A phenylalanine on a helix of leptin from Percomorphaceae marked the site studied here, with a histidine and a glutamate nearby on the same helix and a proline-containing loop alongside. The binder was a 123-residue nanobody, and both chains are numbered sequentially rather than by an antibody scheme. No binding was measured; every structure and outcome was computed.

Target sequence: MDYTLALLFSLMHILHVTTAAPLPPEVVKMKTKVKGMSELLVRRLNEDLQIPSGPTFSPQANDMDGLSSIITVLNGYNSLISDSLTGVSQVKSDMSSLTGYLDQWRSGHCPEQQAKVLVPAPLEELQRRKHFTHTVSFEALMRTKKFLKELLKNLDHLKTC

Starting nanobody: QLQLVETGGGLVKPGGSLRLSCVVSGFTISQYLMAWVRQAPGKELEWVSSIMGGGRLKYYEDSVKGRFTISTDNAKNTLYLQMSSLKPEDTAVYYCARVDLPGDDEPEPKVHWGQGTQVTVSS

Predicted starting complex, target first:
Amino acid sequence: MDYTLALLFSLMHILHVTTAAPLPPEVVKMKTKVKGMSELLVRRLNEDLQIPSGPTFSPQANDMDGLSSIITVLNGYNSLISDSLTGVSQVKSDMSSLTGYLDQWRSGHCPEQQAKVLVPAPLEELQRRKHFTHTVSFEALMRTKKFLKELLKNLDHLKTC
Amino acid sequence: QLQLVETGGGLVKPGGSLRLSCVVSGFTISQYLMAWVRQAPGKELEWVSSIMGGGRLKYYEDSVKGRFTISTDNAKNTLYLQMSSLKPEDTAVYYCARVDLPGDDEPEPKVHWGQGTQVTVSS
């Protein structure tokens, strides 16, 4: 019985993993909202500000490993975009709306996180550079665009927490 | 092969105007962060103005806002700085610069400088 029961639990676990259950409707709605907000931001960066595609740093896999990581990255870049630049206020507002939505979702659907979220190395490097404060703003905008494009590409695999 | 050549400096009275030009070769100006940087005698470099992308995103240092205008002519691959209401404290060598922001292939920022053009504002 002990070996038989363990085998049954293992088979049931495998079946749960290998049979893709439909996503809950609230998760589908969340991913659709994130998709829409991210597409709007990329459009504003491309069309309104005409931010070039490169060169810049690519997001690392850990930068999108959970909602807290995504919020940390986007809020970090948003704080580095100077309000003194003409035309950035709508992009900064839309970034805050996206991270606010993700934070609200996390608070309502996820266990409270106990561990500190580490600042990713590319963001930390940017925060350390002080000689060209406005170039930091331009870099943050370029990195935000690349980050959002990568988020959109991996939306199906977005962790709900 | 990358070159940035500034022209348009000179002597001007306070309240006057000048237009600086920077003709570039070896790259397409609209694809990069371009800047004007100045150095007054005995002072550190001071970032004056920057322009990025198709010319929609611009930066101005506080002391030049409303007096200086950065622009590009992409057909001529040329960066401009229109300076108006000039003051003696604007006296400096003005450099055209291309700023290479760091990325995956080039992890350190790099600045490519022109030779500079002297602007002197004096009675």
């Amino acid at each position: 019985m002990d070996y038989t029961l363990a085998l049954l639990f293992s088979l049931m676990h495998i079946l749960h993993v290998t049979t893709a259950a439909p996503l809950p409707p609230e998760v589908v709605k969340m991913k659709t909202k994130v998709k829409g907000m991210s597409e709007l931001l990329v459009r504003r960066l491309n069309e309104d500000l005409q931010i070039p595609s490169g060169p810049t740093f690519s997001p690392q896999a850990n930068d999108m490993d959970g909602l807290s990581s995504i919020i940390t990255v986007l809020n970090g870049y948003n704080s580095l975009i100077s309000d003194s630049l003409t035309g950035v206020s709508q992009v900064k507002s839309d970034m805050s709306s996206l991270t606010g939505y993700l934070d609200q979702w996390r608070s309502g659907h996820c266990p409270e996180q106990q561990a500190k979220v580490l600042v990713p190395a590319p963001l930390e490097e940017l925060q350390r550079r002080k000689h060209f404060t406005h170039t930091v703003s331009f870099e943050a905008l370029m990195r935000t665009k690349k980050f959002l494009k990568e988020l959109l590409k991996n939306l199906d695999h977005l962790k709900t927490c | 092969q990358l070159q940035l050549v500034e022209t348009g400096g000179g002597l001007v009275k306070p309240g006057g105007s000048l237009r600086l030009s920077c003709v570039v070769s070896g790259f397409t100006i609209s694809q990069y962060l371009m800047a004007w940087v100045r150095q007054a005698p005995g002072k550190e470099l001071e970032w004056v103005s920057s322009i990025m992308g198709g010319g929609r995103l611009k930066y101005y240092e506080d002391s030049v806002k409303g007096r200086f205008t950065i622009s590009t002519d992409n057909a001529k691959n040329t960066l401009y700085l229109q300076m108006s209401s000039l003051k003696p404290e604007d006296t400096a060598v003005y450099y055209c610069a291309r700023v290479d922001l760091p990325g995956d292939d080039e992890p350190e920022p790099k600045v490519h400088w022109g030779q500079g053009t002297q602007v002197t504002v004096s009675s």

In the starting model, that phenylalanine, F138, met nanobody L33 of CDR1 and S50, M52 and L57 of CDR2. Framework W47 lay against leptin H134, while CDR3 reached leptin E139 and the T56–S58 loop segment. Each design was made from, and compared with, the best so far, termed the reference.

## Design 1: Y59K

Y59K, in CDR2, was expected to weaken the complex greatly. The tyrosine had rested against leptin L85 and H134, whereas the lysine variant could not be placed reliably. A flexible, charged side chain was probably a poor substitute for the aromatic ring.

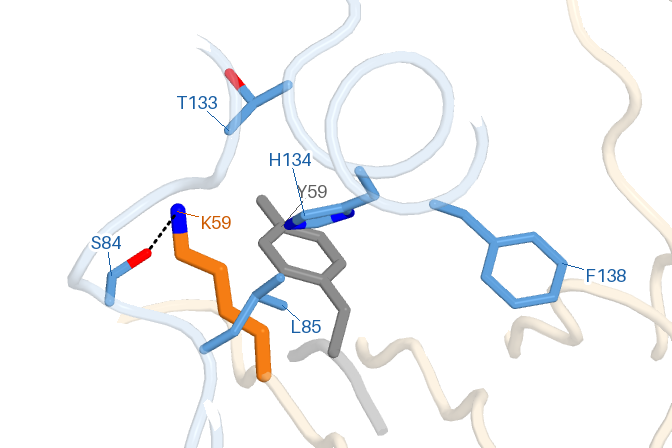
Y59K, with the old side chain in gray, the new one in orange and leptin residues, including L85, H134 and F138, in blue. These views use one predicted model apiece and draw its polar contacts as dashes; the description keeps to bonds found in a majority of the models.

## Design 2: P102L/D104W

The CDR3 pair P102L/D104W gave much poorer predicted binding. P102 had touched leptin F57 and E139, and D104 had hydrogen-bonded to leptin T56 and S58. No dependable pose emerged. Loss of the aspartate's polar contacts was a plausible cause, but the mutations were not tested separately.

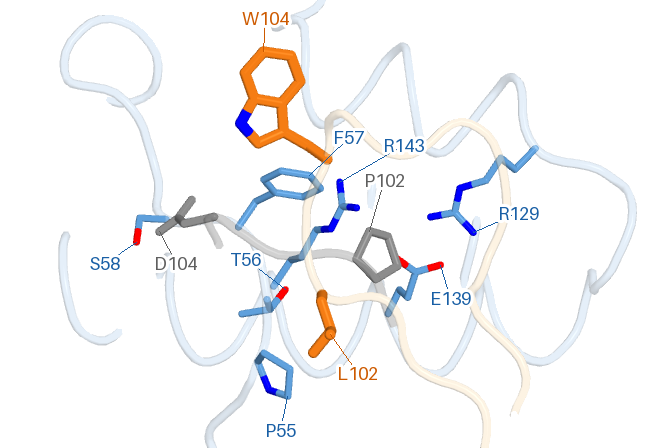
P102L/D104W laid onto the earlier design's pose, near leptin T56, F57, S58 and E139.

## Design 3: G103S/E106S

In the G103S/E106S variant, also altered in CDR3, predicted recognition of leptin was better. G103 had only grazed the target loop, but S103 settled against leptin P55 and T56, and nanobody L57 gained leptin L49 and I51. Position 106 made no lasting contact in either form. The added packing may have helped, as may the removal of a negative charge. Both mutations entered the reference.

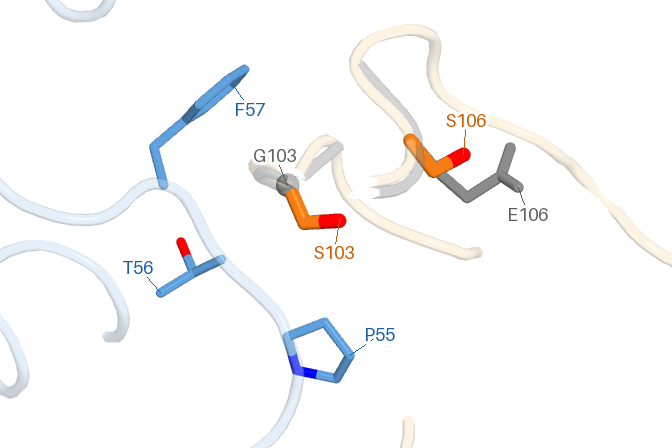
G103S/E106S, shown with leptin P55, T56 and F57.

## Design 4: P102W

P102W was expected to weaken the complex. The proline's packing against leptin F57 and E139 gave way to glancing contacts. Although the backbone of nanobody P107 gained a hydrogen bond to leptin R129, S103 lost leptin T56, and D104 lost leptin F57 and its bond to the S58 backbone. The bulky indole apparently unsettled its CDR3 neighbours.

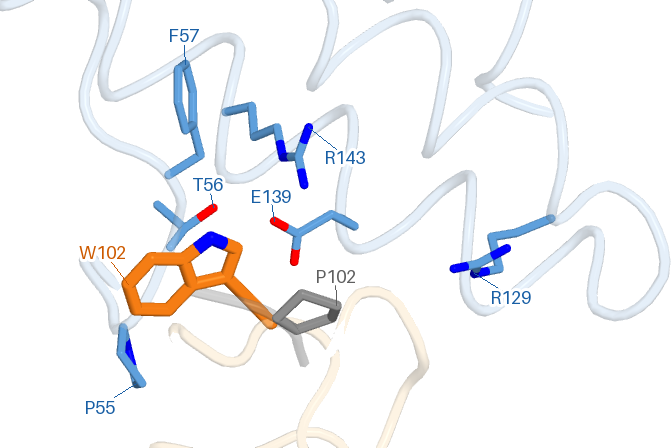
P102W among leptin P55, T56, F57, E139 and R143.

## Design 5: D104P

For D104P, the result was far poorer predicted binding. Proline still touched leptin F57 but made none of the aspartate's hydrogen bonds to S58, and nanobody S103 lost leptin T56. With neither a carboxylate nor a backbone NH, proline seemed ill suited to the polar groups of this loop.

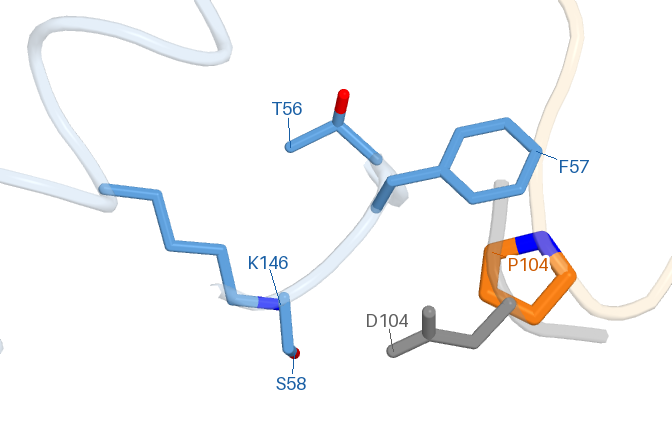
D104P beside leptin T56, F57, S58 and K146.

## Design 6: L101R

In the CDR3 variant L101R, modelled recognition was poorer. Leucine had lain against leptin F138 and E139. Arginine formed a salt bridge with E139, hydrogen-bonded to the leptin P55 backbone and touched F138 and M142. However, the pose shifted: nanobody L33 moved from leptin F138 to H134 and T135, and nanobody W47 lost its packing against H134. This rearrangement may have cost more than the salt bridge supplied.

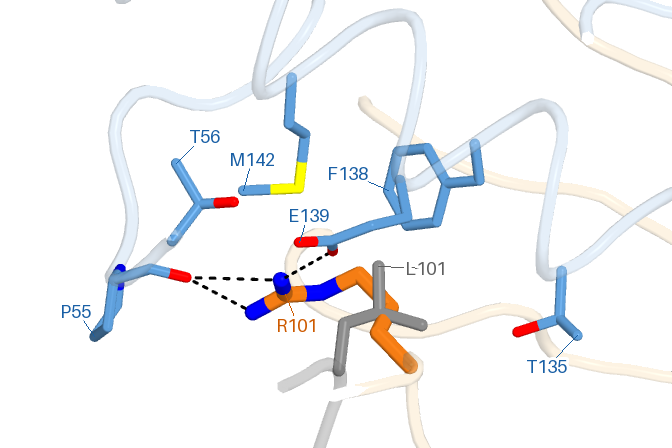
L101R with leptin P55, F138, E139 and M142.

## Design 7: M52V/L57F

M52V/L57F, in CDR2, was predicted to weaken the complex severely. M52 had contacted leptin P52, F138 and M142, and L57 had contacted leptin L49, I51 and F138. The variant's placement was uncertain. Shortening one side chain while enlarging the other may have spoiled the fit to this hydrophobic patch, though neither could be blamed alone.

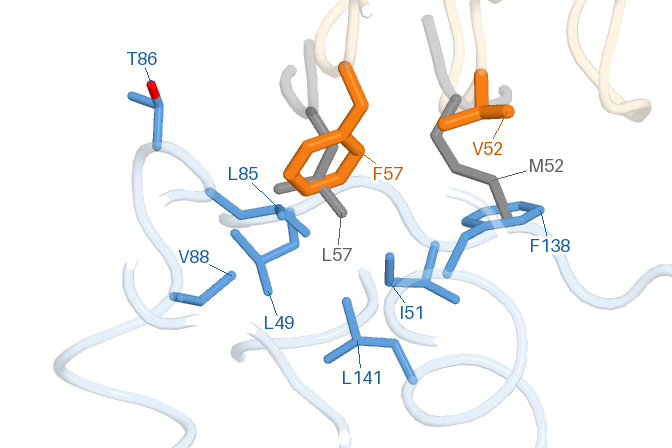
M52V/L57F near leptin L49, I51, V88 and F138.

## Design 8: L101N

L101N left predicted binding essentially unaffected. Asparagine kept the contact with leptin E139 but not that with F138, while nanobody L33, S50 and P107 gained packing on leptin T135, H134 and F57, respectively. A neutral polar residue of roughly leucine's size thus appeared tolerable, but the reference retained leucine.

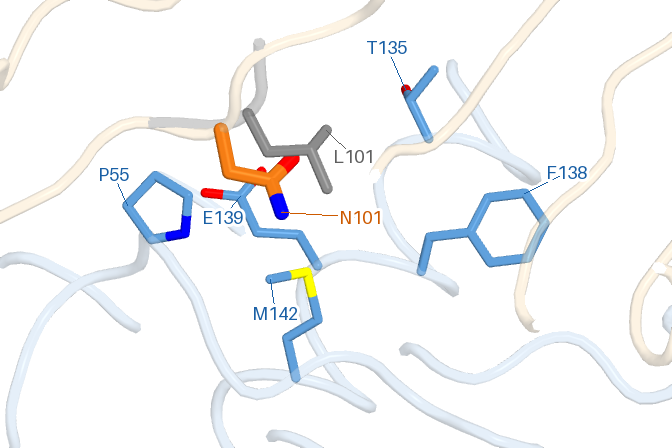
L101N alongside leptin T135, F138 and E139.

## Design 9: M52Y

With M52Y, computed recognition of leptin was poorer. Tyrosine preserved the methionine's contacts with leptin P52, F138 and M142 and added leptin I51, while nanobody L57 reached leptin L141. These gains did not explain the decline; a rigid ring may simply have fitted less comfortably than flexible methionine.

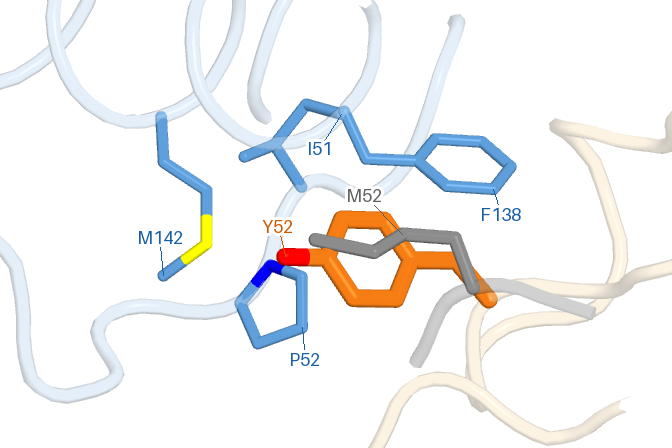
M52Y with leptin I51, P52, F138 and M142.

## Design 10: D104V

D104V was expected to weaken the complex sharply, and no reliable arrangement of the chains was obtained. Valine's side chain cannot form hydrogen bonds to leptin S58. Together with the proline variant, this suggested that the aspartate's polar contacts were central to the grip of CDR3.

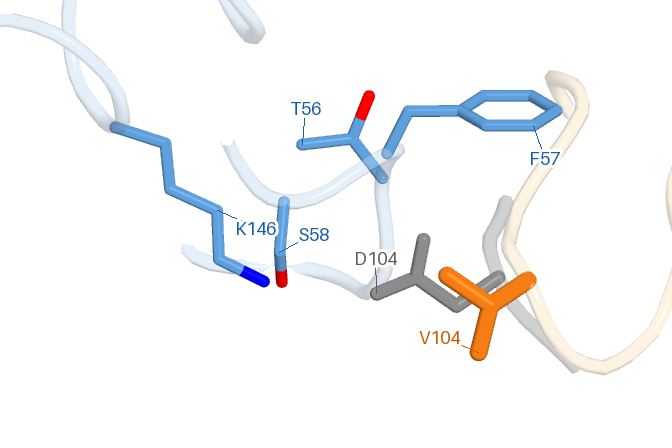
D104V near leptin T56, F57 and S58.

## Design 11: L101K

The outcome for L101K was much poorer predicted binding. Leucine had touched leptin F138 and E139, and although lysine could in principle pair with that glutamate, the variant had no trustworthy pose. As with arginine, a long, positively charged side chain seemed unsuitable here.

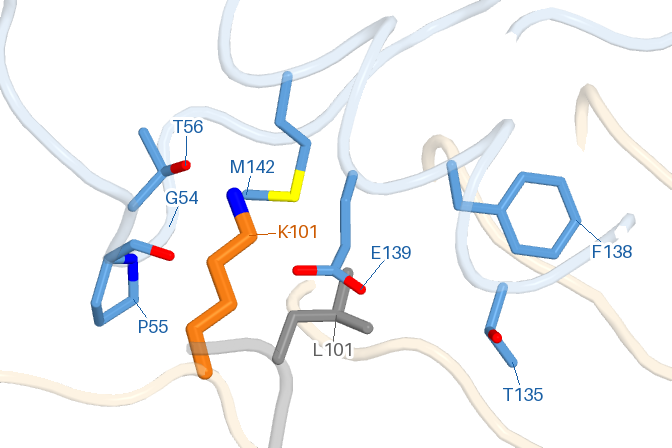
L101K superimposed on the earlier design's pose, with leptin T135, F138 and E139.

## Design 12: P102G

In the P102G variant, predicted recognition was better. Glycine only brushed leptin F57 and E139, where proline had packed, yet nanobody Y32 gained leptin P55, and L33 and L101 both gained leptin T135. A small, flexible residue may have let the surrounding loops settle in a way that tryptophan had not. P102G joined the two serines in the reference.

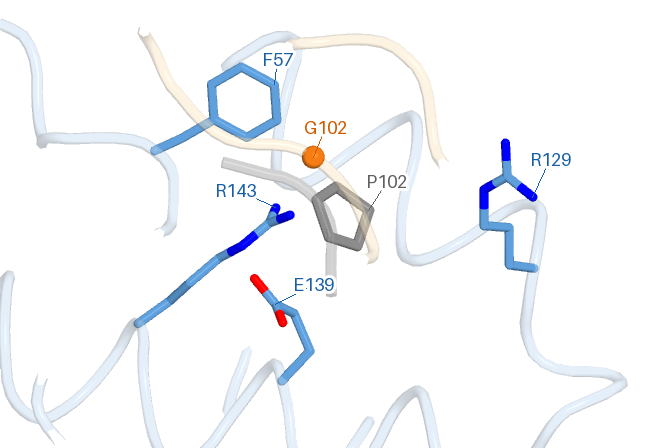
P102G beside leptin F57, R129, E139 and R143.

## Design 13: I51N

I51N, in the nanobody's CDR2, was expected to strengthen the complex. Isoleucine had scarcely reached leptin F138 and asparagine made no persistent contact, so the effect was probably indirect. The backbones of nanobody G54 and R56 gained hydrogen bonds to leptin Q50, and M52 exchanged leptin P52 for H134. These changes apparently outweighed the loss of L57's contact with leptin F138 and of L101's backbone bond to leptin R143. The mutation was carried forward.

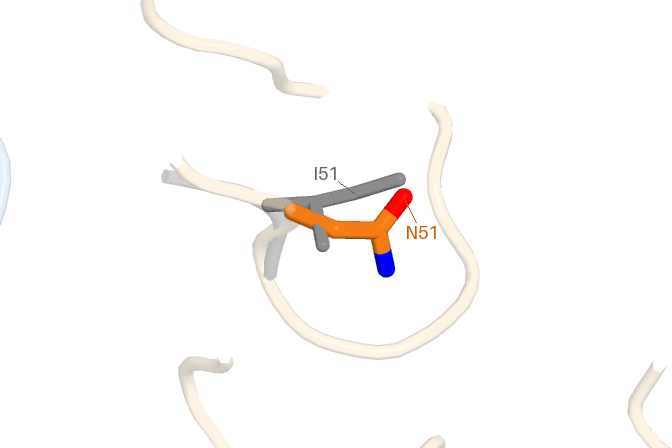
I51N, with no leptin residue close enough to be drawn.

## Design 14: N51I/K110S

N51I/K110S, a CDR2 reversion combined with a CDR3 mutation, gave poorer predicted binding. Isoleucine again grazed leptin F138, and position 110 had no stable contact before or after. Nanobody M52 returned from leptin H134 to P52 and M142, while W47 lost its hydrogen bond to leptin H134 and its contact with T135. The preceding design pointed to the reversion as the likely cause, although K110S may have contributed.

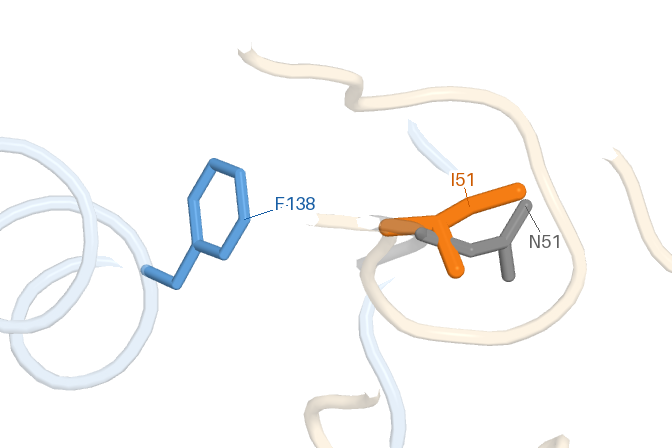
N51I, shown with leptin F138.

## Design 15: P109T

In the CDR3 variant P109T, modelled recognition was poorer. Proline had rested against leptin R129, and threonine hydrogen-bonded to it instead. That exchange alone did not account for the result, but an exposed hydrogen bond competes with water, and proline's rigidity may have supported the loop.

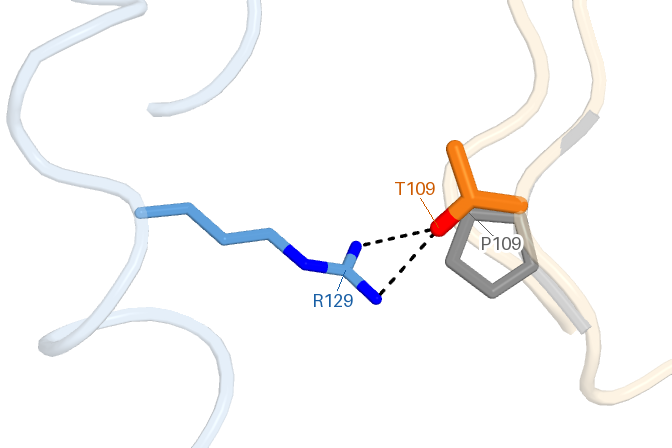
P109T next to leptin R129.

## Design 16: L57Y

L57Y, in CDR2, was expected to weaken the complex greatly. Leucine had sat against leptin L49 and V88; tyrosine instead bonded to the L49 backbone and touched leptin I51 and F138. Meanwhile, nanobody L33 lost leptin F138, and W47 lost both its packing and its hydrogen bond with leptin H134. Accommodating the larger ring probably disturbed the hold on the helix.

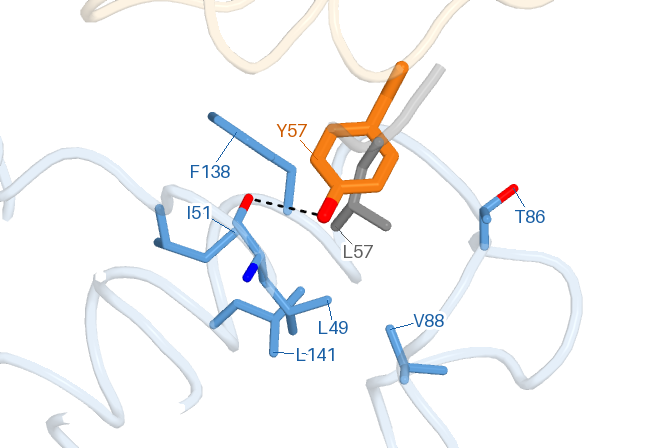
L57Y among leptin L49, I51, V88 and F138.

## The final design and the preferences of the site

Design 13 was the best overall. It carried I51N/P102G/G103S/E106S and was predicted to bind far better than the starting nanobody, with a confidently modelled interface.

Final nanobody: QLQLVETGGGLVKPGGSLRLSCVVSGFTISQYLMAWVRQAPGKELEWVSSNMGGGRLKYYEDSVKGRFTISTDNAKNTLYLQMSSLKPEDTAVYYCARVDLGSDDSPEPKVHWGQGTQVTVSS

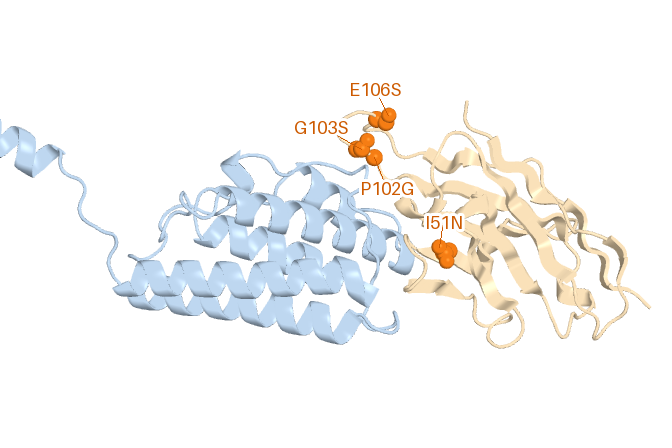
The whole final complex, with leptin in pale blue, the nanobody in pale orange and the side chains that differ from the start as orange spheres.

The predictions favored a binder that held both the leptin helix and the adjacent loop. On the helix, hydrophobic and aromatic nanobody residues L33, W47, M52 and Y59 together covered leptin H134, T135 and F138, with W47 and S50 hydrogen-bonding to H134. In CDR2, leucine at 57 suited leptin L49 and V88, and asparagine at 51 appeared to encourage backbone bonds to leptin Q50. In CDR3, the favored residues were aspartate at 104 for bonding to leptin S58, glycine at 102, proline at 109 and a neutral, medium-sized leucine or asparagine at 101. Serines at 103 and 106 were supported only as a pair.

The predictions disfavored lysine at nanobody position 59, long cationic residues at 101, tyrosine at 52 or 57, tryptophan at 102 and nonpolar replacements at 104. A new salt bridge or hydrogen bond at the mutated residue did not ensure better predicted binding, and small residues that seemed to let their neighbours settle fared better than added bulk.